Designing a minibinder for a RelE/ParE family toxin

The target is a type II toxin-antitoxin system RelE/ParE family toxin from Planctomycetota.

Target sequence: MSLRLVILPRAELDVAAIFNYIHERNAKGALDWLTAFEVASTKTVNFPESYSLAPEDLSLNRQVRQFFFRTRKGHMYRGLFVVVGDELRVLRVRGKGQPPLAEDELDDSE

Starting binder sequence: NDGDDDDDDKEELLRIIRRLIRLLRRILERLKESRSSSSARNSIIIRAFKQFFRNVKEIIKDSNLSSSVKEELMRELSEIQSEYESLQ

The two are predicted to dock like this:
């Protein structure tokens, strides 16, 4: 049985903010980016344990994993996720070059 | 079939636009939950919402979707805008 994909509220704000940023420069690029995010996030539910632990998990030990995605000409992004029960919960979405998140930035309760 | 490809492209675009509208509604719900707060986080969410709303509206208007589909989507945006204005 595949897990149910859940995009948590903070990750949704991340998606909106990144979408806005890209759209300012390239409206089609923003649509392509959202498509890439949806394809990548949907794919993670098939074999979530195959994804590497995020650097943030070193201090949390909560099995926070990450998936990477990009558009053909765009920068690399990553989604951070955990599996809780029958849900795969996307906690945050970040550009690859952004610094690691602090513990309070990875709240999975919502 | 070239016609099947064109219909698939429009269906994919519509699916993406509906995802954008769903995201916009979720951000609006966060604003409703935080409206009694005047934190800097609230200001960031408001700015993100307003820019995102404008961008989604532009995407719908610039799309090659049919007039009736565009009208339906614009009605959804109008509903969202009314809910946002009630928070003012």
């Amino acid at each position: 049985m595949s897990l149910r994909l859940v995009i948590l509220p903070r990750a949704e704000l991340d998606v909106a903010a990144i979408f806005n940023y890209i759209h300012e420069r390239n409206a089609k690029g923003a649509l392509d980016w959202l498509t890439a995010f949806e394809v990548a996030s949907t794919k993670t539910v098939n074999f979530p344990e195959s994804y590497s632990l995020a650097p943030e998990d070193l201090s949390l030990n909560r099995q926070v994993r990450q998936f990477f995605f990009r558009t053909r000409k765009g920068h690399m992004y990553r989604g951070l996720f955990v599996v809780v029960g029958d849900e795969l919960r996307v906690l945050r979405v970040r550009g690859k070059g952004q610094p690691p998140l602090a513990e309070d930035e990875l709240d999975d309760s919502e | 079939n070239d016609g099947d490809d064109d219909d698939d492209d429009k269906e994919e675009l519509l699916r993406i636009i509906r995802r954008l509208i769903r995201l916009l509604r979720r951000i609006l719900e966060r604003l409703k939950e935080s409206r009694s707060s005047s934190s800097a986080r609230n200001s960031i969410i408001i700015r993100a919402f307003k820019q995102f709303f404008r961008n989604v509206k532009e995407i719908i208007k610039d799309s090659n979707l049919s007039s009736s589909v565009k009208e339906e989507l614009m009605r959804e945006l109008s509903e969202i805008q009314s809910e946002y204005e009630s928070l003012q």

The structures and binding outcomes described here are all computed predictions, not measurements.

Trial 1. The starting binder, the first parent sequence, receives two changes in its second helix: N to Y at position 55 and I to M at position 59. N55 hydrogen-bonds to the target's N20 and H23, while I59 lies against target F19, H23 and L31. The variant is a far poorer predicted binder. It has no reliable pose, so contacts cannot show which change is responsible.

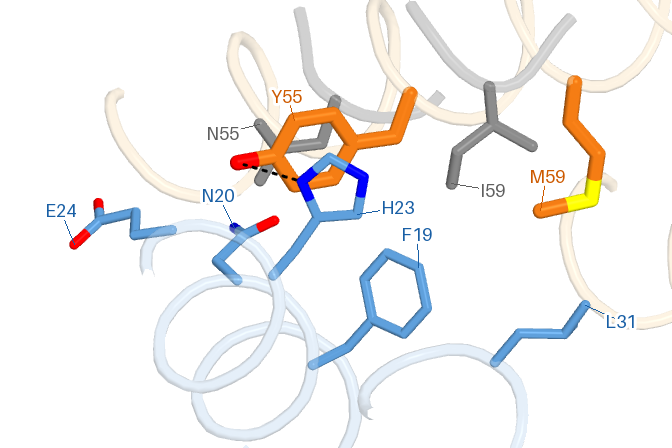
N to Y at 55 and I to M at 59 with target F19, N20, H23 and L31, old side chains in gray, new ones in orange and target residues in blue. Dashes in these pictures mark polar contacts in a single prediction; some don't hold up in repeat predictions, and the text doesn't count them.

Trial 2. In the first helix, L changes to W at position 20 and I to E at position 27. L20 touches target F19 and L34, and I27 touches target L13. The modelled interaction gets much weaker. The binder shifts, with W20 meeting target E12, A16 and F19, and E27 moving onto target P9. A bulky ring and a charge may each disrupt nonpolar packing, but their effects cannot be separated.

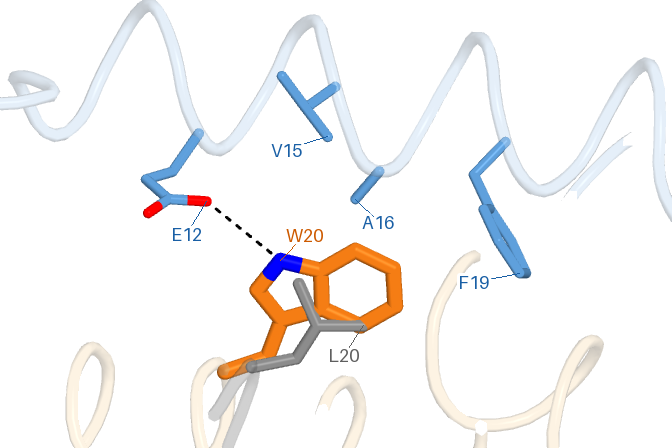
L to W at 20 with target E12, A16 and F19, the old binder laid onto the new pose.

Trial 3. R changes to Y at position 26, where the arginine lies along target E12 and forms a salt bridge with it. This is expected to hurt greatly. Y26 still touches E12, and binder R19 takes up a salt bridge to it, but binder L23, R30 and I45 lose contacts with target V15, P9 and L13, respectively. The rigid ring may disturb the surrounding fit.

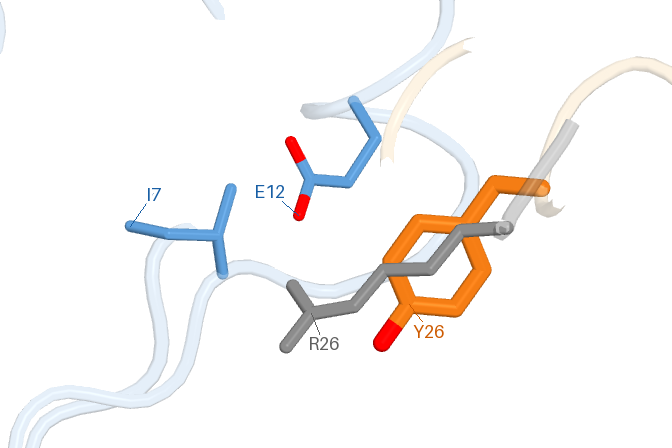
R to Y at 26 with target I7 and E12.

Trial 4. I changes to L at position 27, a site in contact with target L13. The result is a better predicted binder and becomes the parent sequence. L27 keeps L13 and also reaches target A16, although binder I45 loses L13. Leucine branches farther from the backbone than isoleucine, which probably suits both the helix and this nonpolar patch.

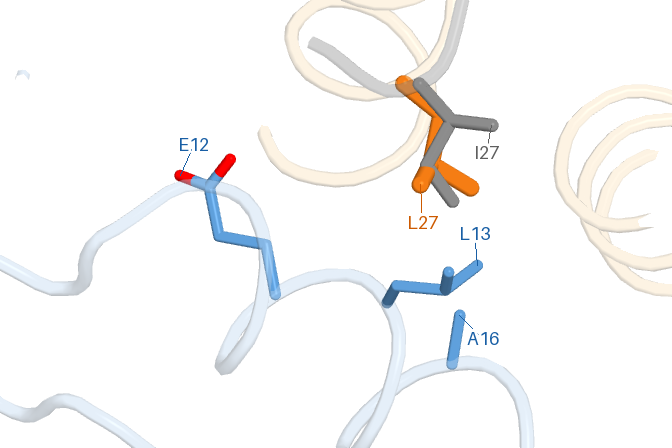
I to L at 27 with target E12, L13 and A16.

Trial 5. Q changes to D at position 51 in the second helix. The glutamine rests on target N20 and hydrogen-bonds to target E24. Predicted binding is about the same, and the parent sequence stays. D51 keeps the N20 contact but brings a negative charge near E24, apparently at little cost.

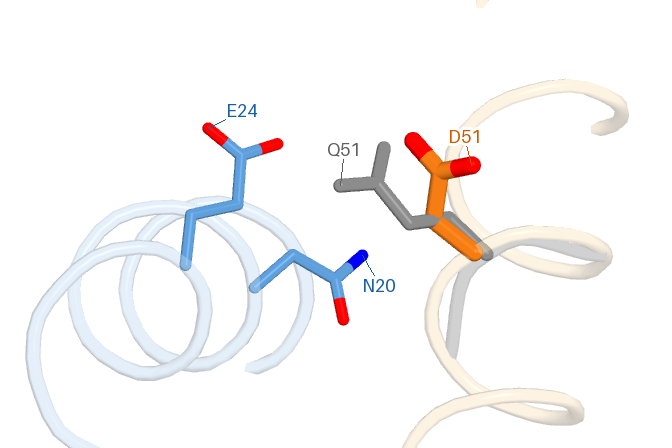
Q to D at 51 with target N20 and E24.

Trial 6. R changes to N at position 26, removing the salt bridge to target E12. The modelled interaction holds steady, and the change is not kept. N26 hydrogen-bonds to E12, and binder R30 gains a hydrogen bond to the backbone of target P9. A small polar residue seems an adequate substitute, suggesting that tyrosine's difficulty was more than lost charge.

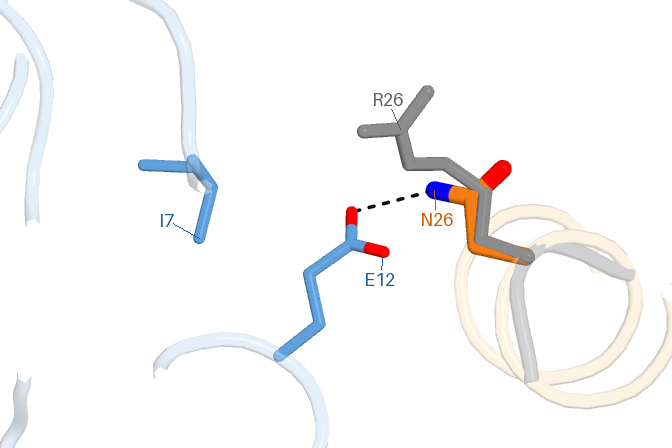
R to N at 26 with target I7 and E12.

Trial 7. L changes to M at position 20, and F to D at position 52. Both original residues touch target F19, with L20 also on target L34 and F52 on target A16 and N20. Together the changes are expected to hurt badly. In a different pose, M20 has no consistent target contact and D52 hydrogen-bonds to target H23. Burying a carboxylate is a plausible cause, though methionine may contribute.

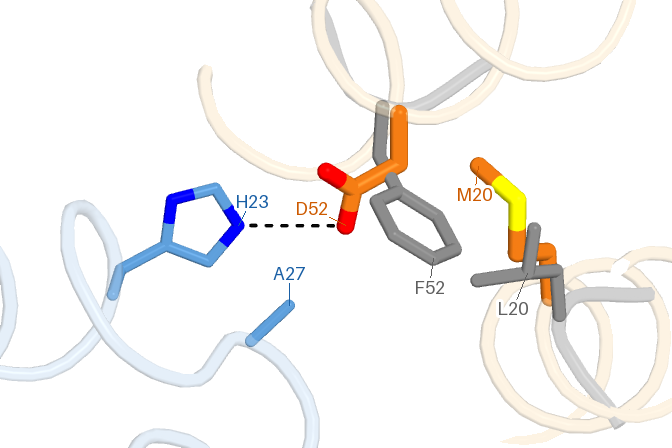
F to D at 52 and L to M at 20 with target H23 and A27, the old binder laid onto the new pose.

Trial 8. Q changes to R at position 51, which contacts target N20 and E24. The variant is neither a better nor a poorer predicted binder, so Q51 remains. R51 forms a salt bridge with E24, while binder E58 replaces N55 as hydrogen-bond partner to target H23. The new charge pair may gain little because it competes with water.

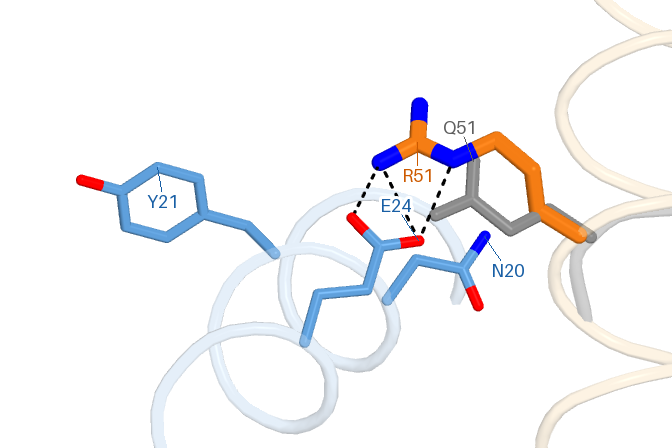
Q to R at 51 with target N20, Y21 and E24.

Trial 9. E changes to T at position 58, where the glutamate only grazes target H23. No real effect on binding is expected, and the parent sequence is retained. T58 makes no lasting target contact, consistent with a peripheral position.

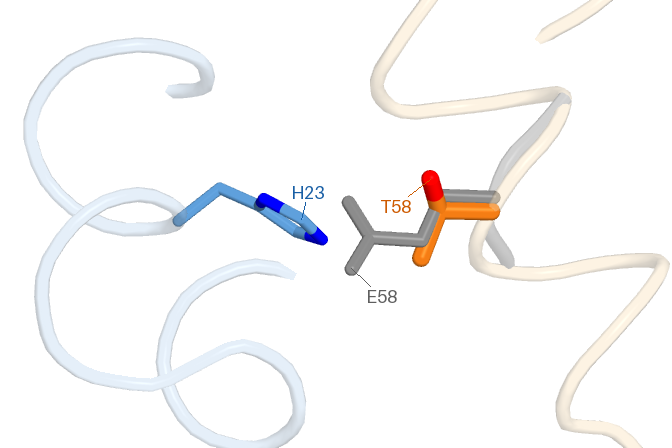
E to T at 58 with target H23.

Trial 10. F changes to Q at position 52, taking the ring away from target A16, F19 and N20. The modelled interaction becomes far weaker, and no dependable pose emerges. Because this change stands alone, it suggests that even an uncharged polar group is a poor replacement for nonpolar surface here.

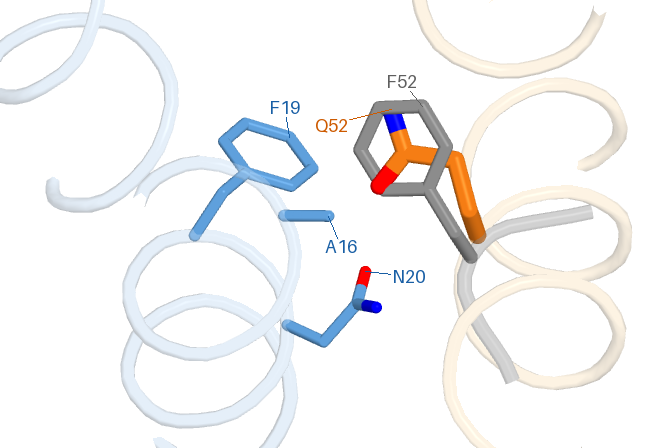
F to Q at 52 with target A16, F19 and N20.

Trial 11. I changes to Y at position 16, and L to R at position 27. I16 brushes target L31, L34 and T35, while L27 covers target L13 and A16. This pair gives a much poorer predicted binder. Y16 meets L31, but R27 only skims target I7 and E12, and the pose shifts so that binder L20 leaves target F19. As in trial 2, a charge at 27 is suspect but not tested alone.

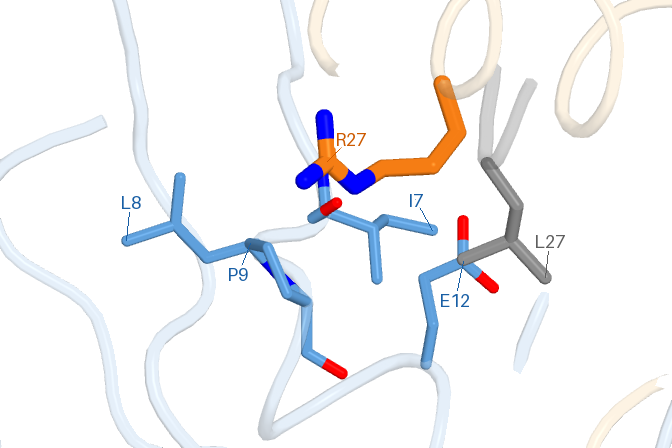
L to R at 27 with target I7, L8, P9 and E12, the old binder laid onto the new pose.

Trial 12. The binder's L changes to F at position 13, and I to T at position 59. Binder L13 is in faint contact with target L31, and I59 lies on target F19 and H23. The modelled interaction is essentially unchanged, and neither change is kept. F13 and T59 both touch L31, and T59 hydrogen-bonds to H23. These contacts may offset the lost packing on F19.

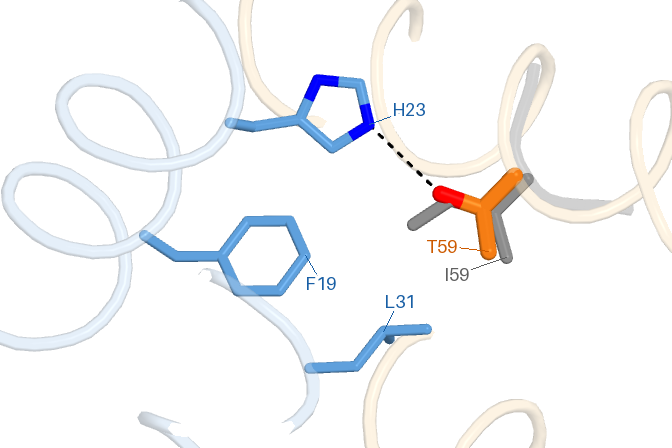
I to T at 59 with target F19, H23 and L31.

Trial 13. N changes to H at position 55, replacing an amide that hydrogen-bonds to target N20 and H23. Predicted binding becomes much weaker. H55 nevertheless hydrogen-bonds to target N20 and E24 and lies against both, as well as H23. The contacts do not explain the loss, though this and trial 1 hint that a ring fits poorly here.

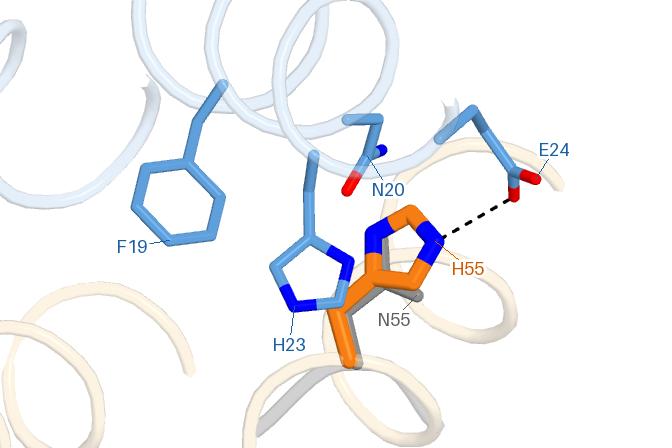
N to H at 55 with target F19, N20, H23 and E24.

Trial 14. I changes to L at position 16, and R to M at position 19. I16 lightly touches target L31, L34 and T35, and R19 forms a salt bridge with target E38. The modelled interaction gets stronger, and both changes enter the parent sequence. L16 settles on L31, while M19 lies against L34 and E38. Added nonpolar packing probably outweighs the lost salt bridge, although neither change can be credited alone.

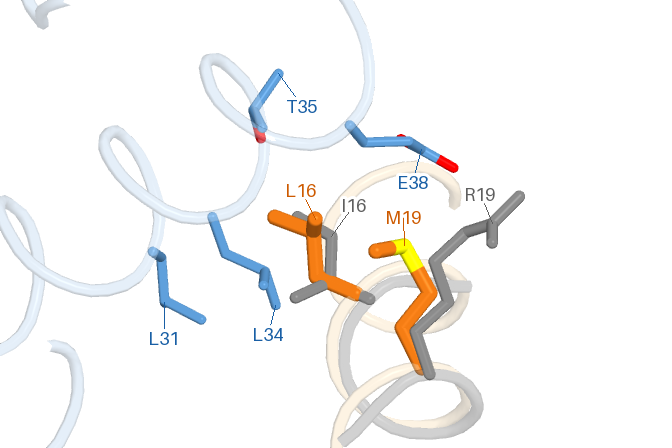
I to L at 16 and R to M at 19 with target L31, L34, T35 and E38.

Trial 15. The binder's E changes to T at position 12, and F to R at position 52. Binder E12 scarcely reaches target T35, whereas F52 sits against target A16, F19 and N20. The combination is expected to hurt severely. No reliable pose is found. The earlier polar replacements at 52 make arginine the likelier cause, without clearing threonine.

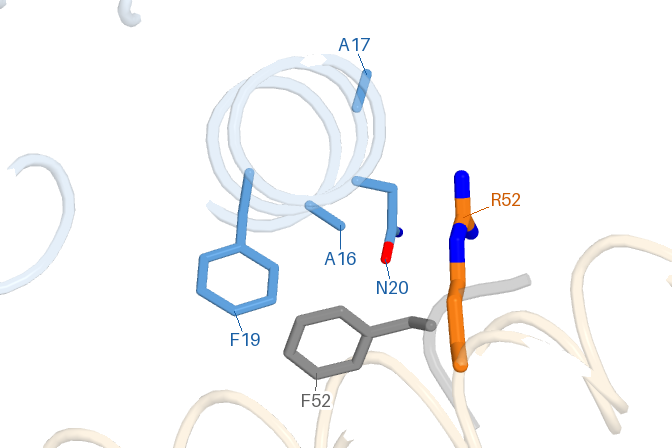
F to R at 52 with target A16, A17, F19 and N20.

Trial 16. Q changes to E at position 51, which in this parent sequence rests on target N20. The variant is a comparable predicted binder and is not carried forward. E51 keeps that contact while sitting near the like charge of target E24. With D, R and E all tolerated, charge seems to matter little here.

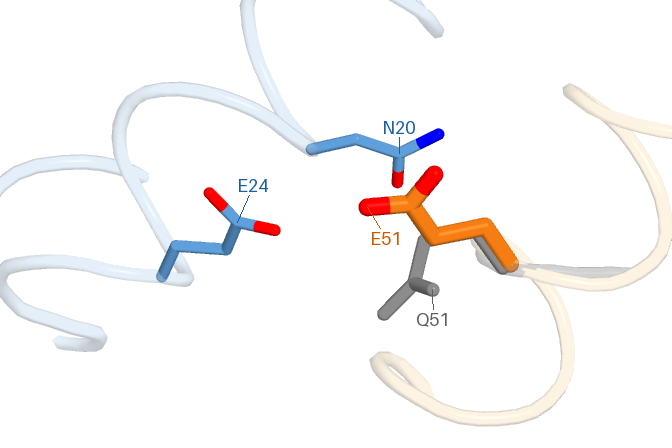
Q to E at 51 with target N20 and E24.

Trial 17. F changes to L at position 52, where the ring touches target A16, F19 and N20. This is expected to help, and the change is kept. L52 retains the packing on F19 and a backbone hydrogen bond to N20, and binder I44 gains contact with target L13. The site appears to need nonpolar character rather than aromaticity, and the smaller side chain may let the helix seat better.

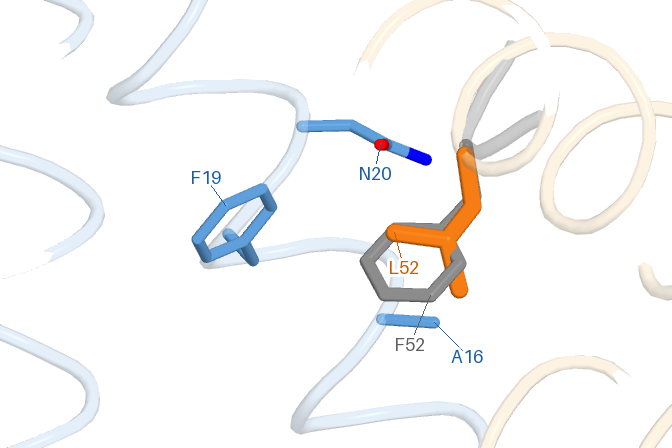
F to L at 52 with target A16, F19 and N20.

The best design comes from trial 17 and carries L16, M19, L27 and L52. It is a far better predicted binder than the starting design, with a confidently modelled interface.

Final binder sequence: NDGDDDDDDKEELLRLIRMLIRLLRRLLERLKESRSSSSARNSIIIRAFKQLFRNVKEIIKDSNLSSSVKEELMRELSEIQSEYESLQ

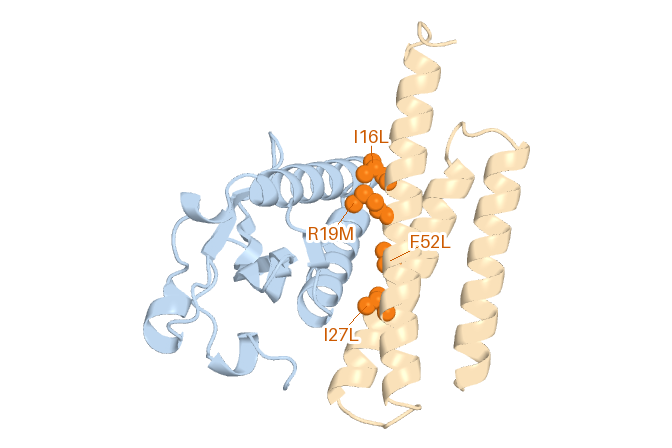
The final complex, with the target pale blue, the binder pale orange and the side chains that differ from the start as orange spheres.

The predictions favor two helices that cover the target's L13, V15, A16, F19, L31 and L34 with medium-sized aliphatic side chains. Binder L16, M19, L20, L23 and L27 supply this surface from the first helix, joined by I44, I45, L52 and I59 from the second. Leucine is preferred at 27 and 52, and L16 with M19 is favored as a pair.

Around this core, the predictions favor asparagine at 55, facing target N20 and H23, and accept either arginine or asparagine at 26, facing target E12. Positions 51 and 58 tolerate the changes tried, and an added salt bridge at 51 brings no expected gain. The changes to avoid are polar or charged residues at 52 and rings at 26 or 55. Charges at 27 and replacements for L20 also look unfavorable, though that evidence comes only from paired changes.